User: What surface does this minibinder cover on its target, the hemin import ATP-binding protein HmuV from Lachnospiraceae?

Target: MSLEVRNISYGYNNETDILSNISFKLEQGEILSLLGPNGTGKTTLLKCINHIISPKCGSISIDGEDVSHMSAKRRAKLIGYVPQYNSAVFPVSVVDTIMMGRVAFSGNKIREADKKVVFDIIEKMELEKFAFKYVNEMSGGERQRVYIARALAQEPQIIILDEPTSSLDMKNQLFTLEIITSLAKEKNLGVLMSIHDLNLAGMFSNRILMLKNSMIFSYGTTNDVITSENIKEVYCVNTKVTNEEEYVHVRLQR

Starting binder: DDDDDDEMIDLYLKELRYLLKEKGFTDVGDPSQAPKIYKVVKDRFINIGLAGDEKLINKVIKKLK

This is the structural model for those sequences.
């Protein structure tokens, strides 16, 4: 299963485009991270791919099938989505929240197969102790795992995460990214996520799409894209970038 | 009868009733508020990719009444 984005542009009316001529691919088991300063179109791109908004032109396809021609249920079985914003937290149990991801699969009834999927995910996400607690009683890191679990309950081929580590402390940031990495490998899941922290991107991403001025500035392997030169051009800061062991490390220079 | 048996939709009803009350919608059946209520309900399904399923959205609204 591969996602292909071909020449999409997006903007409001006749104003300057937020996205201009964006093309890239995401393969099964691949972690592709979107980089760029705030306001470069990362969230807009993720919303286009999740069919929340429609691009002005171009196409988005999964295994050659255009997502704009799919039914909502067809898309929901292929793409899981974890938004950045989750501030309104209602008193719904963890099990019920994750079960909500099964709507596209079940007709009118919650089937035993749906329960099996949900409880298997609860185990993988280390949520057993919270299964019957209300989501509004949980920490931000625990809630983030629940929302990822809900997206996984759709049994997707691709998961889209909008800043999945924002507002988390360092421990929960690493735990969340370790889970995402493990799921990509175990389920051969394509992962597309926006991320702010260059070091986290360097540690966890196979490839990078770096945006500047509504366009792709650089696109390729993590080592090829996260360079002192690219960071200077896009973020306007001086850095020293090293490639030690298997990670790209970025050090700010005052 | 078929609407009364939808366990999956029932998961959403408590949350949606709370949300509609919070936004000041006092009568889900009021035709003058129908487009705004539809949007609130539709938006709740964005995160699971089903905001485009009009049959689902209308079924949920019917059960909220």
């Amino acid at each position: 299963m591969s996602l292909e984005v071909r020449n999409i542009s997006y903007g409001y009316n006749n104003e300057t485009d937020i996205l201009s001529n964006i093309s890239f691919k995401l393969e099964q088991g691949e972690i592709l991270s979107l980089l760029g300063p705030n306001g470069t179109g990362k969230t807009t791109l993720l919303k286009c791919i999740n069919h929340i908004i429609s691009p002005k032109c171009g196409s988005i396809s999964i295994d050659g099938e255009d997502v704009s021609h799919m039914s909502a249920k067809r898309r929901a079985k292929l793409i899981g989505y974890v938004p950045q914003y989750n501030s309104a937290v209602f008193p719904v149990s963890v099990v019920d929240t994750i079960m909500m991801g099964r709507v596209a699969f079940s007709g009118n009834k919650i089937r035993e197969a749906d329960k099996k999927v949900v409880f298997d995910i609860i185990e993988k996400m280390e949520l057993e102790k919270f299964a019957f607690k209300y989501v509004n009683e949980m920490s931000g890191g625990e809630r983030q795992r629940v929302y990822i679990a809900r997206a996984l309950a759709q049994e997707p081929q691709i998961i889209i995460l909008d800043e999945p580590t924002s507002s988390l402390d360092m421990k929960n940031q690493l735990f969340t990214l370790e889970i995402i990495t493990s799921l990509a490998k175990e389920k051969n899941l394509g992962v597309l996520m926006s991320i702010h922290d260059l070091n986290l991107a360097g540690m966890f991403s196979n490839r990078i799409l770096m945006l500047k001025n509504s366009m792709i500035f650089s696109y390729g392997t993590t080592n090829d894209v996260i360079t002192s030169e690219n960071i200077k051009e896009v973020y306007c800061v001086n850095t020293k970038v090293t490639n030690e062991e298997e990670y790209v490390h970025v050090r700010l220079q005052r | 009868d078929d609407d009364d048996d939808d366990e999956m939709i029932d998961l959403y009803l408590k949350e949606l009733r709370y949300l509609l009350k919070e936004k000041g919608f006092t009568d889900v059946g009021d035709p003058s508020q129908a487009p705004k209520i539809y949007k609130v309900v539709k938006d709740r399904f964005i995160n699971i990719g089903l905001a485009g399923d009009e049959k689902l959205i209308n079924k949920v609204i019917k059960k909220l009444k």

Expert: It covers a largely hydrophobic patch around the target's helical residues M99, M100 and V103. Loops carrying F90 and N108 to I110 flank it, with A72, A76 and R150 nearby. The binder meets this surface with its first two helices, the loop after the second, and a little of the third. All structures and outcomes here are unverified predictions from a model, not measurements.

User: I'm worried E7->H + G52->S might wreck predicted binding. Should I be?

Expert: Yes, binding is predicted to worsen. Binder E7, in the first helix, hydrogen-bonds to the backbones of target N108 and I110 and lies against K109. Histidine keeps only a contact with I110. In the binder's loop, S52 gains a hydrogen bond to target R75. The weakened loop anchor may outweigh that gain, though neither replacement is isolated.

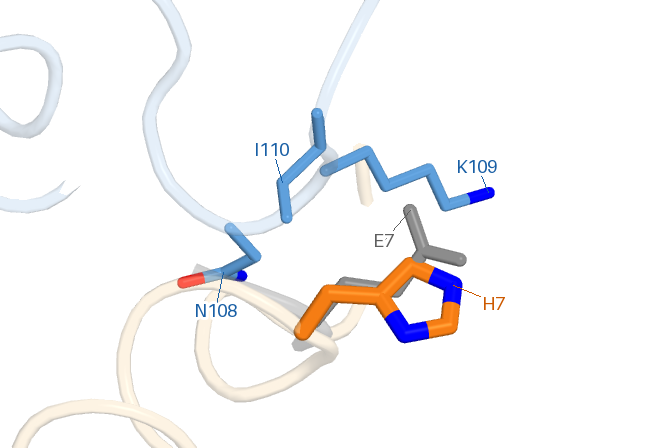
E7->H beside target N108, K109 and I110, with the old side chain gray, the new one orange and target residues blue. Each close-up shows one of several predicted models, with close polar atoms joined by dashes; only those that persist from model to model count as bonds in the text.

User: Rate E15->M as positive, negative or null for predicted affinity.

Expert: Strongly negative, most likely. Binder E15, in the first helix, rests against target F90. Methionine might seem a natural partner for an aromatic ring, yet the model cannot place this variant reliably, so there are no new contacts to explain the drop.

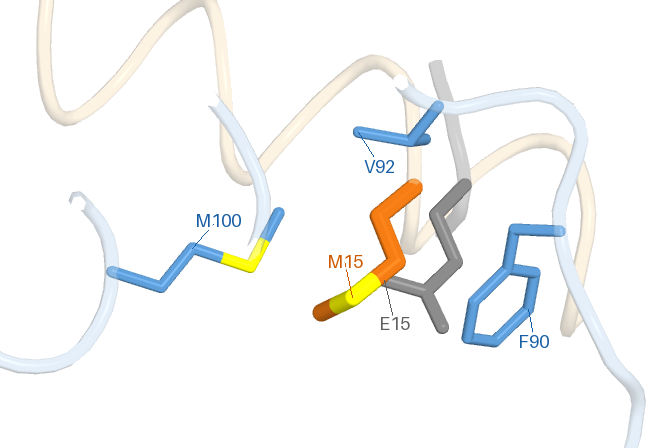
E15->M near target F90, V92 and M100.

User: Relative to the parent, would R44->E + I46->K be expected to raise or lower binding?

Expert: Lower it sharply, most likely. Both sit in the binder's second helix, R44 near the like charge of target R150 and I46 against target I52. Glutamate could in principle relieve the repulsion, while lysine puts a charge on a hydrophobic contact. No dependable complex emerges, and the blame cannot be divided.

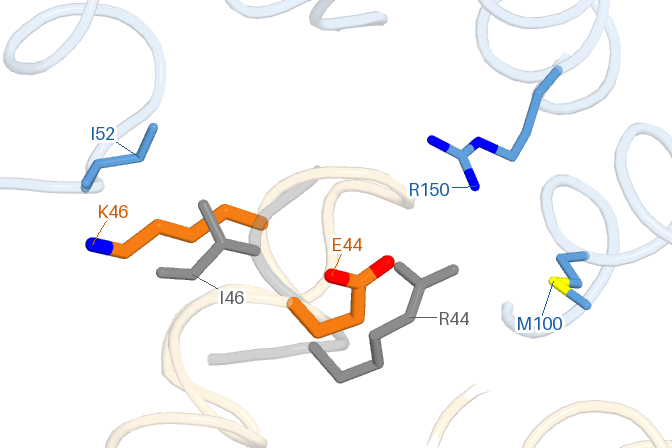
R44->E + I46->K with target I52, M100 and R150.

User: Is the E7->F + D53->T variant expected to bind less well than the parent?

Expert: Yes, much weaker binding is predicted. Phenylalanine cannot make E7's side-chain hydrogen bond to the target loop, which may matter. Binder D53, a loop residue, only grazes target A72 and K73. The variant's position on the target is too uncertain to say what either new residue does.

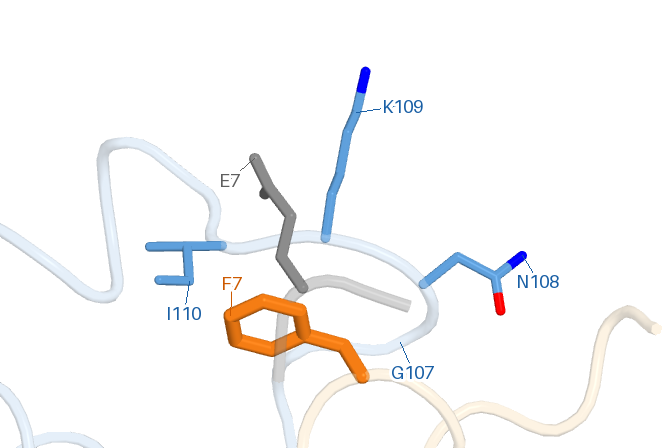
E7->F beside target G107, N108, K109 and I110.

User: Does Y12->I strengthen or weaken the modelled complex?

Expert: It is predicted to strengthen it. Binder Y12, in the first helix, lies over target M100 and V103 and hydrogen-bonds to the M100 backbone. Isoleucine keeps just the V103 contact, but binder E15 now reaches M100, and binder Y18 and R44 meet target P91 and F90, respectively. Some contacts of binder I48 and L50 lapse. Shedding the hydroxyl plausibly lets the helix settle better on this nonpolar patch. This variant becomes the parent.

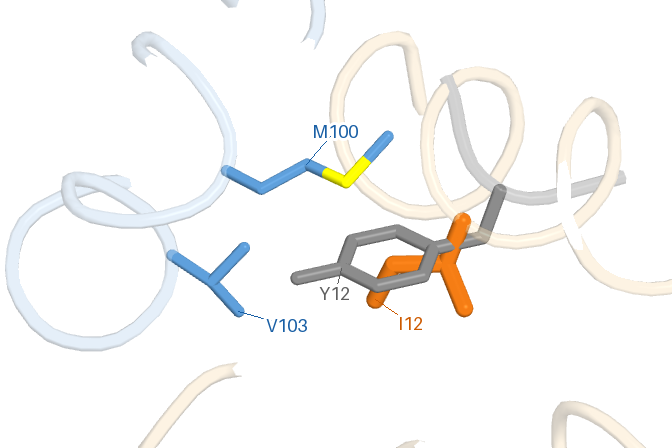
Y12->I next to target M100 and V103.

User: I'm deciding whether to order I46->K. Is it predicted to bind better or worse than the parent?

Expert: Worse, by prediction. Binder I46 nestles against target I52 and Y81, whereas lysine touches only I52. Neighboring binder N47 also loses a backbone hydrogen bond to target R150. A branched hydrophobe probably fits here better than a flexible, charged chain.

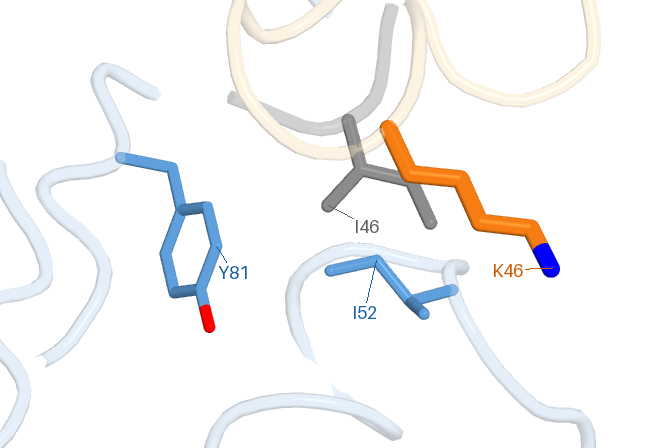
I46->K beside target I52 and Y81.

User: Should I worry that E15->H + I46->K might ruin computed binding?

Expert: No, predicted binding stays about the same. K46 again gives up target Y81. Histidine at binder position 15 keeps target V92 and M100 but trades F90 for D96, and binder D6 and M8 gain hydrogen bonds to target N108. Since I46->K alone does harm, the histidine seems to compensate in this setting. The parent stays.

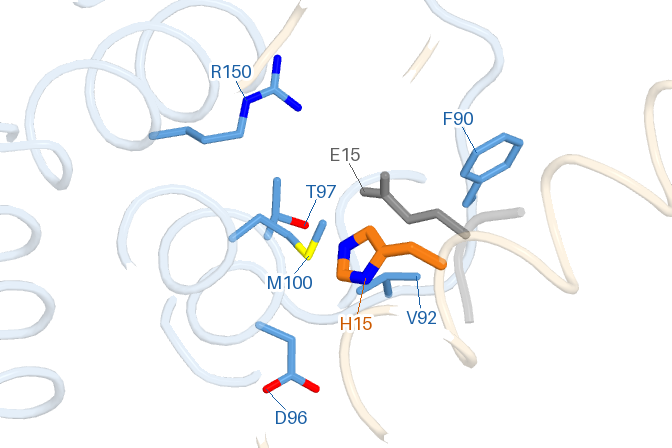
E15->H among target F90, V92, D96, T97, M100 and R150.

User: Is E15->L positive, negative or null for predicted affinity?

Expert: Very negative, most likely. The parent's glutamate touches target F90, V92 and M100, all hydrophobic, yet leucine yields no trustworthy docked structure. As with methionine, matching greasy neighbors is evidently not enough.

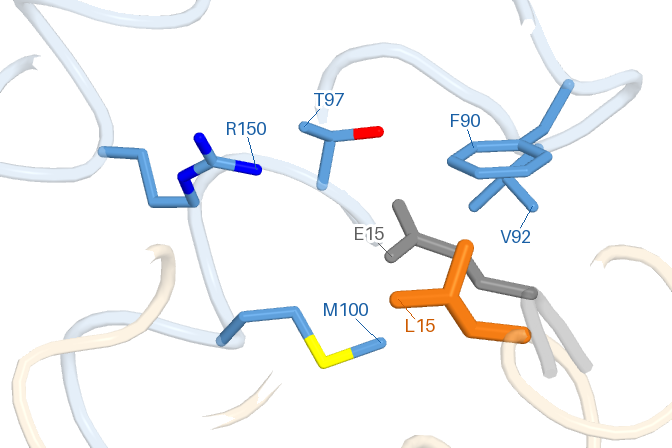
E15->L near target F90, V92, T97, M100 and R150.

User: Would L11->W be expected to raise or lower binding?

Expert: Lower it greatly, most likely. Binder L11, in the first helix, fits against target D96, M99 and M100. Tryptophan keeps the methionines and reaches I110 but leaves D96, and binder E15 loses target M100. The large ring may nudge the helix out of its seat.

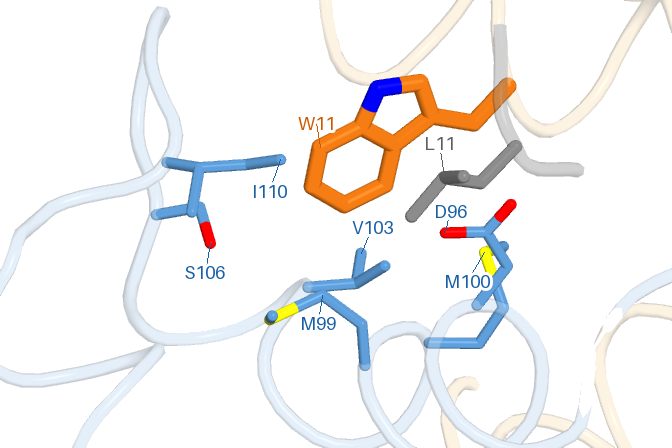
L11->W among target D96, M99, M100, V103, S106 and I110.

User: Is weaker binding expected from I9->V + A51->P?

Expert: No, better binding is predicted. Binder position 9, in the first helix, has no lasting target contact with either residue. In the binder's loop, A51 makes a backbone hydrogen bond to target R75. Proline instead tucks against target A72, K73, A76, V103 and A104, while binder L50 gains target M100. The ring may fill this hollow and stiffen the loop, making it the likelier contributor, though it is not isolated. Both replacements enter the parent.

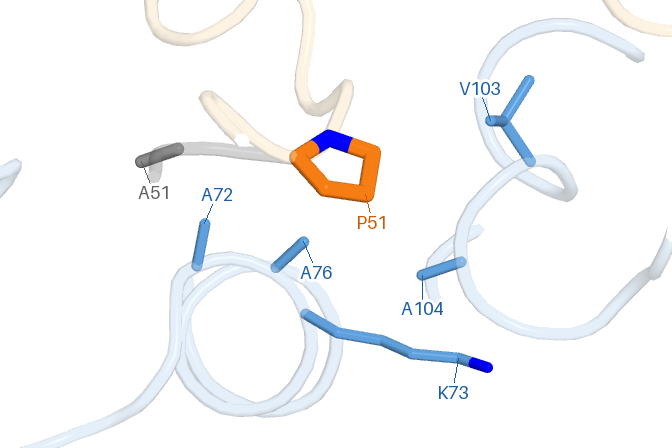
A51->P with target A72, K73, A76, V103 and A104, the old binder overlaid on the new pose.

User: Is E15->V + E22->F predicted to strengthen or weaken the complex?

Expert: It weakens the modelled complex severely. Valine at binder position 15 touches target V92 but loses F90 and M100. Farther along the helix, F22 meets F90, which E22 only brushes. Binder D6 and M8 also lose contacts with the target's loop. Valine may be too short for its site, but the two effects are not separated.

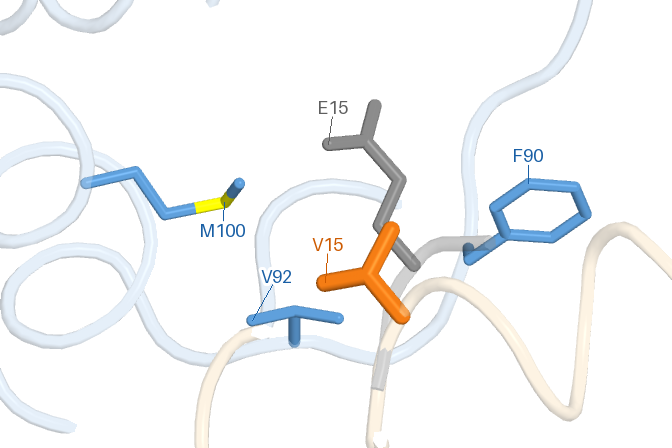
E15->V near target F90, V92 and M100.

User: Before I order I12->F + E22->D, is it expected to bind better or worse than the parent?

Expert: Better; predicted binding improves. Binder F12 covers target M100 as well as V103, while D22 has no persistent target contact. Binder L11 gains target I110, and binder K14 swaps a salt bridge with target D96 for contact with P91 and a hydrogen bond to its backbone. Phenylalanine offers tyrosine's ring without the hydroxyl, which plausibly suits this patch, though D22 could also contribute. This variant is the new parent.

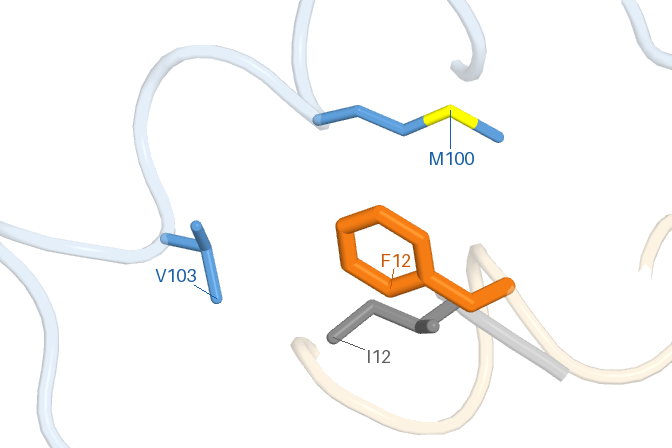
I12->F against target M100 and V103.

User: I'm worried E15->H on its own might wreck predicted binding. Should I be?

Expert: Yes, binding is predicted to fall steeply. Histidine touches target F90 and M100 just as glutamate does, so the local contacts don't explain it. Elsewhere, binder M8 loses target I110 and binder K14 no longer rests against P91. The earlier tolerance of histidine, alongside K46 in another parent, does not carry over.

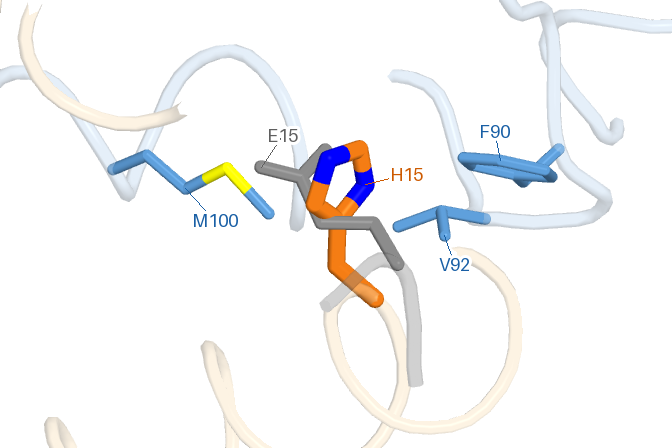
E15->H beside target F90, V92 and M100.

User: Rate M8->L + F12->T as positive, negative or null for computed affinity.

Expert: Heavily negative, most likely. In the binder's first helix, L8 keeps M8's contacts with target R102, V103 and I110 and adds S106, but the backbone hydrogen bond to N108 goes. T12 loses V103 and only skims M100, and binder L11 parts from M100 and I110. Small, polar threonine probably leaves the central patch poorly covered, although leucine may share the blame.

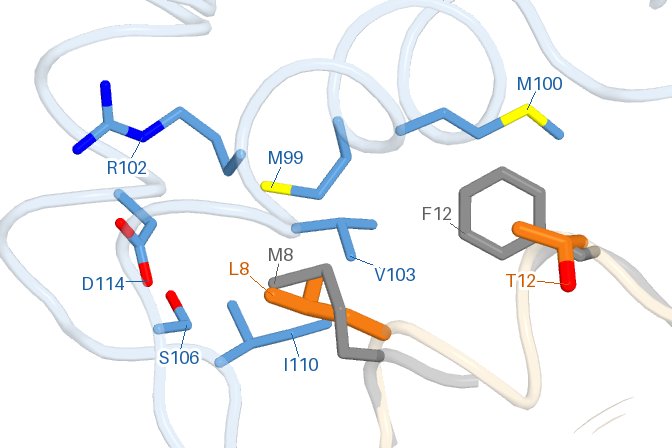
M8->L + F12->T with target M99, M100, R102, V103, S106, I110 and D114.

User: Relative to the parent, would K21->A + G52->L be expected to raise or lower binding?

Expert: Lower it, most likely. Binder position 21, in the first helix, stays clear of the target, and L52 merely grazes target A72, as glycine does. Binder K14 regains target D96, but M8 loses its N108 hydrogen bond and I110 contact, and L11 loses M100. The cause looks indirect; perhaps the loop needs glycine's backbone freedom.

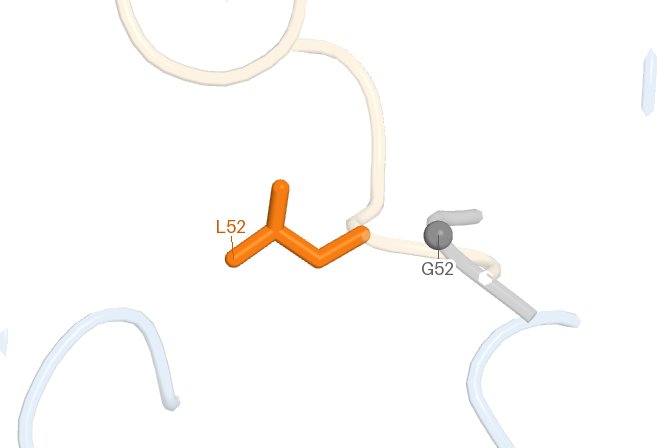
G52->L, with no target residue near enough to be drawn.

User: Which design is best overall, and what does this target want?

Expert: The best carries I9->V + Y12->F + E22->D + A51->P relative to the start. It is predicted to bind far better, with a confidently modelled interface.

Final binder: DDDDDDEMVDLFLKELRYLLKDKGFTDVGDPSQAPKIYKVVKDRFINIGLPGDEKLINKVIKKLK

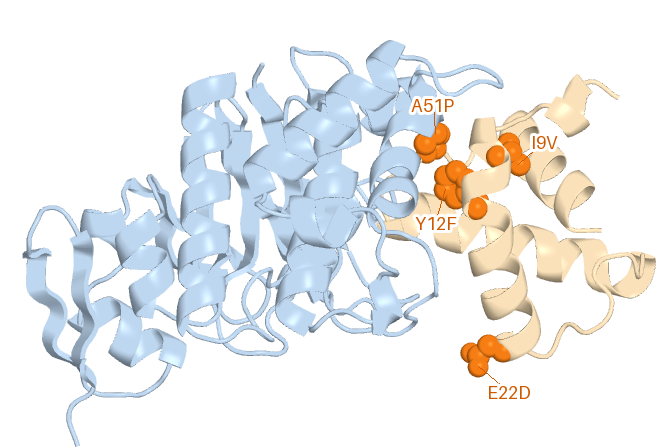
The whole final complex, with the target pale blue, the binder pale orange and side chains that differ from the start as orange spheres.

The predictions favor hydrophobic cover over target M99, M100 and V103 from binder M8, L11, F12 and L50. Position 12 does best with a sizable nonpolar side chain, while tryptophan at 11 appears too bulky. Proline at 51 seems to suit the hollow by target A72, A76 and A104.

At the edges, they favor binder E7 hydrogen-bonding to the target's N108 to I110 loop, and binder E15, Y18 and L19 against target F90. Glutamate is the safest choice at 15: hydrophobic replacements fare badly, and histidine is unreliable. They also disfavor lysine at 46 and, less certainly because these changes come in pairs, threonine at 12 and replacing E7 or G52.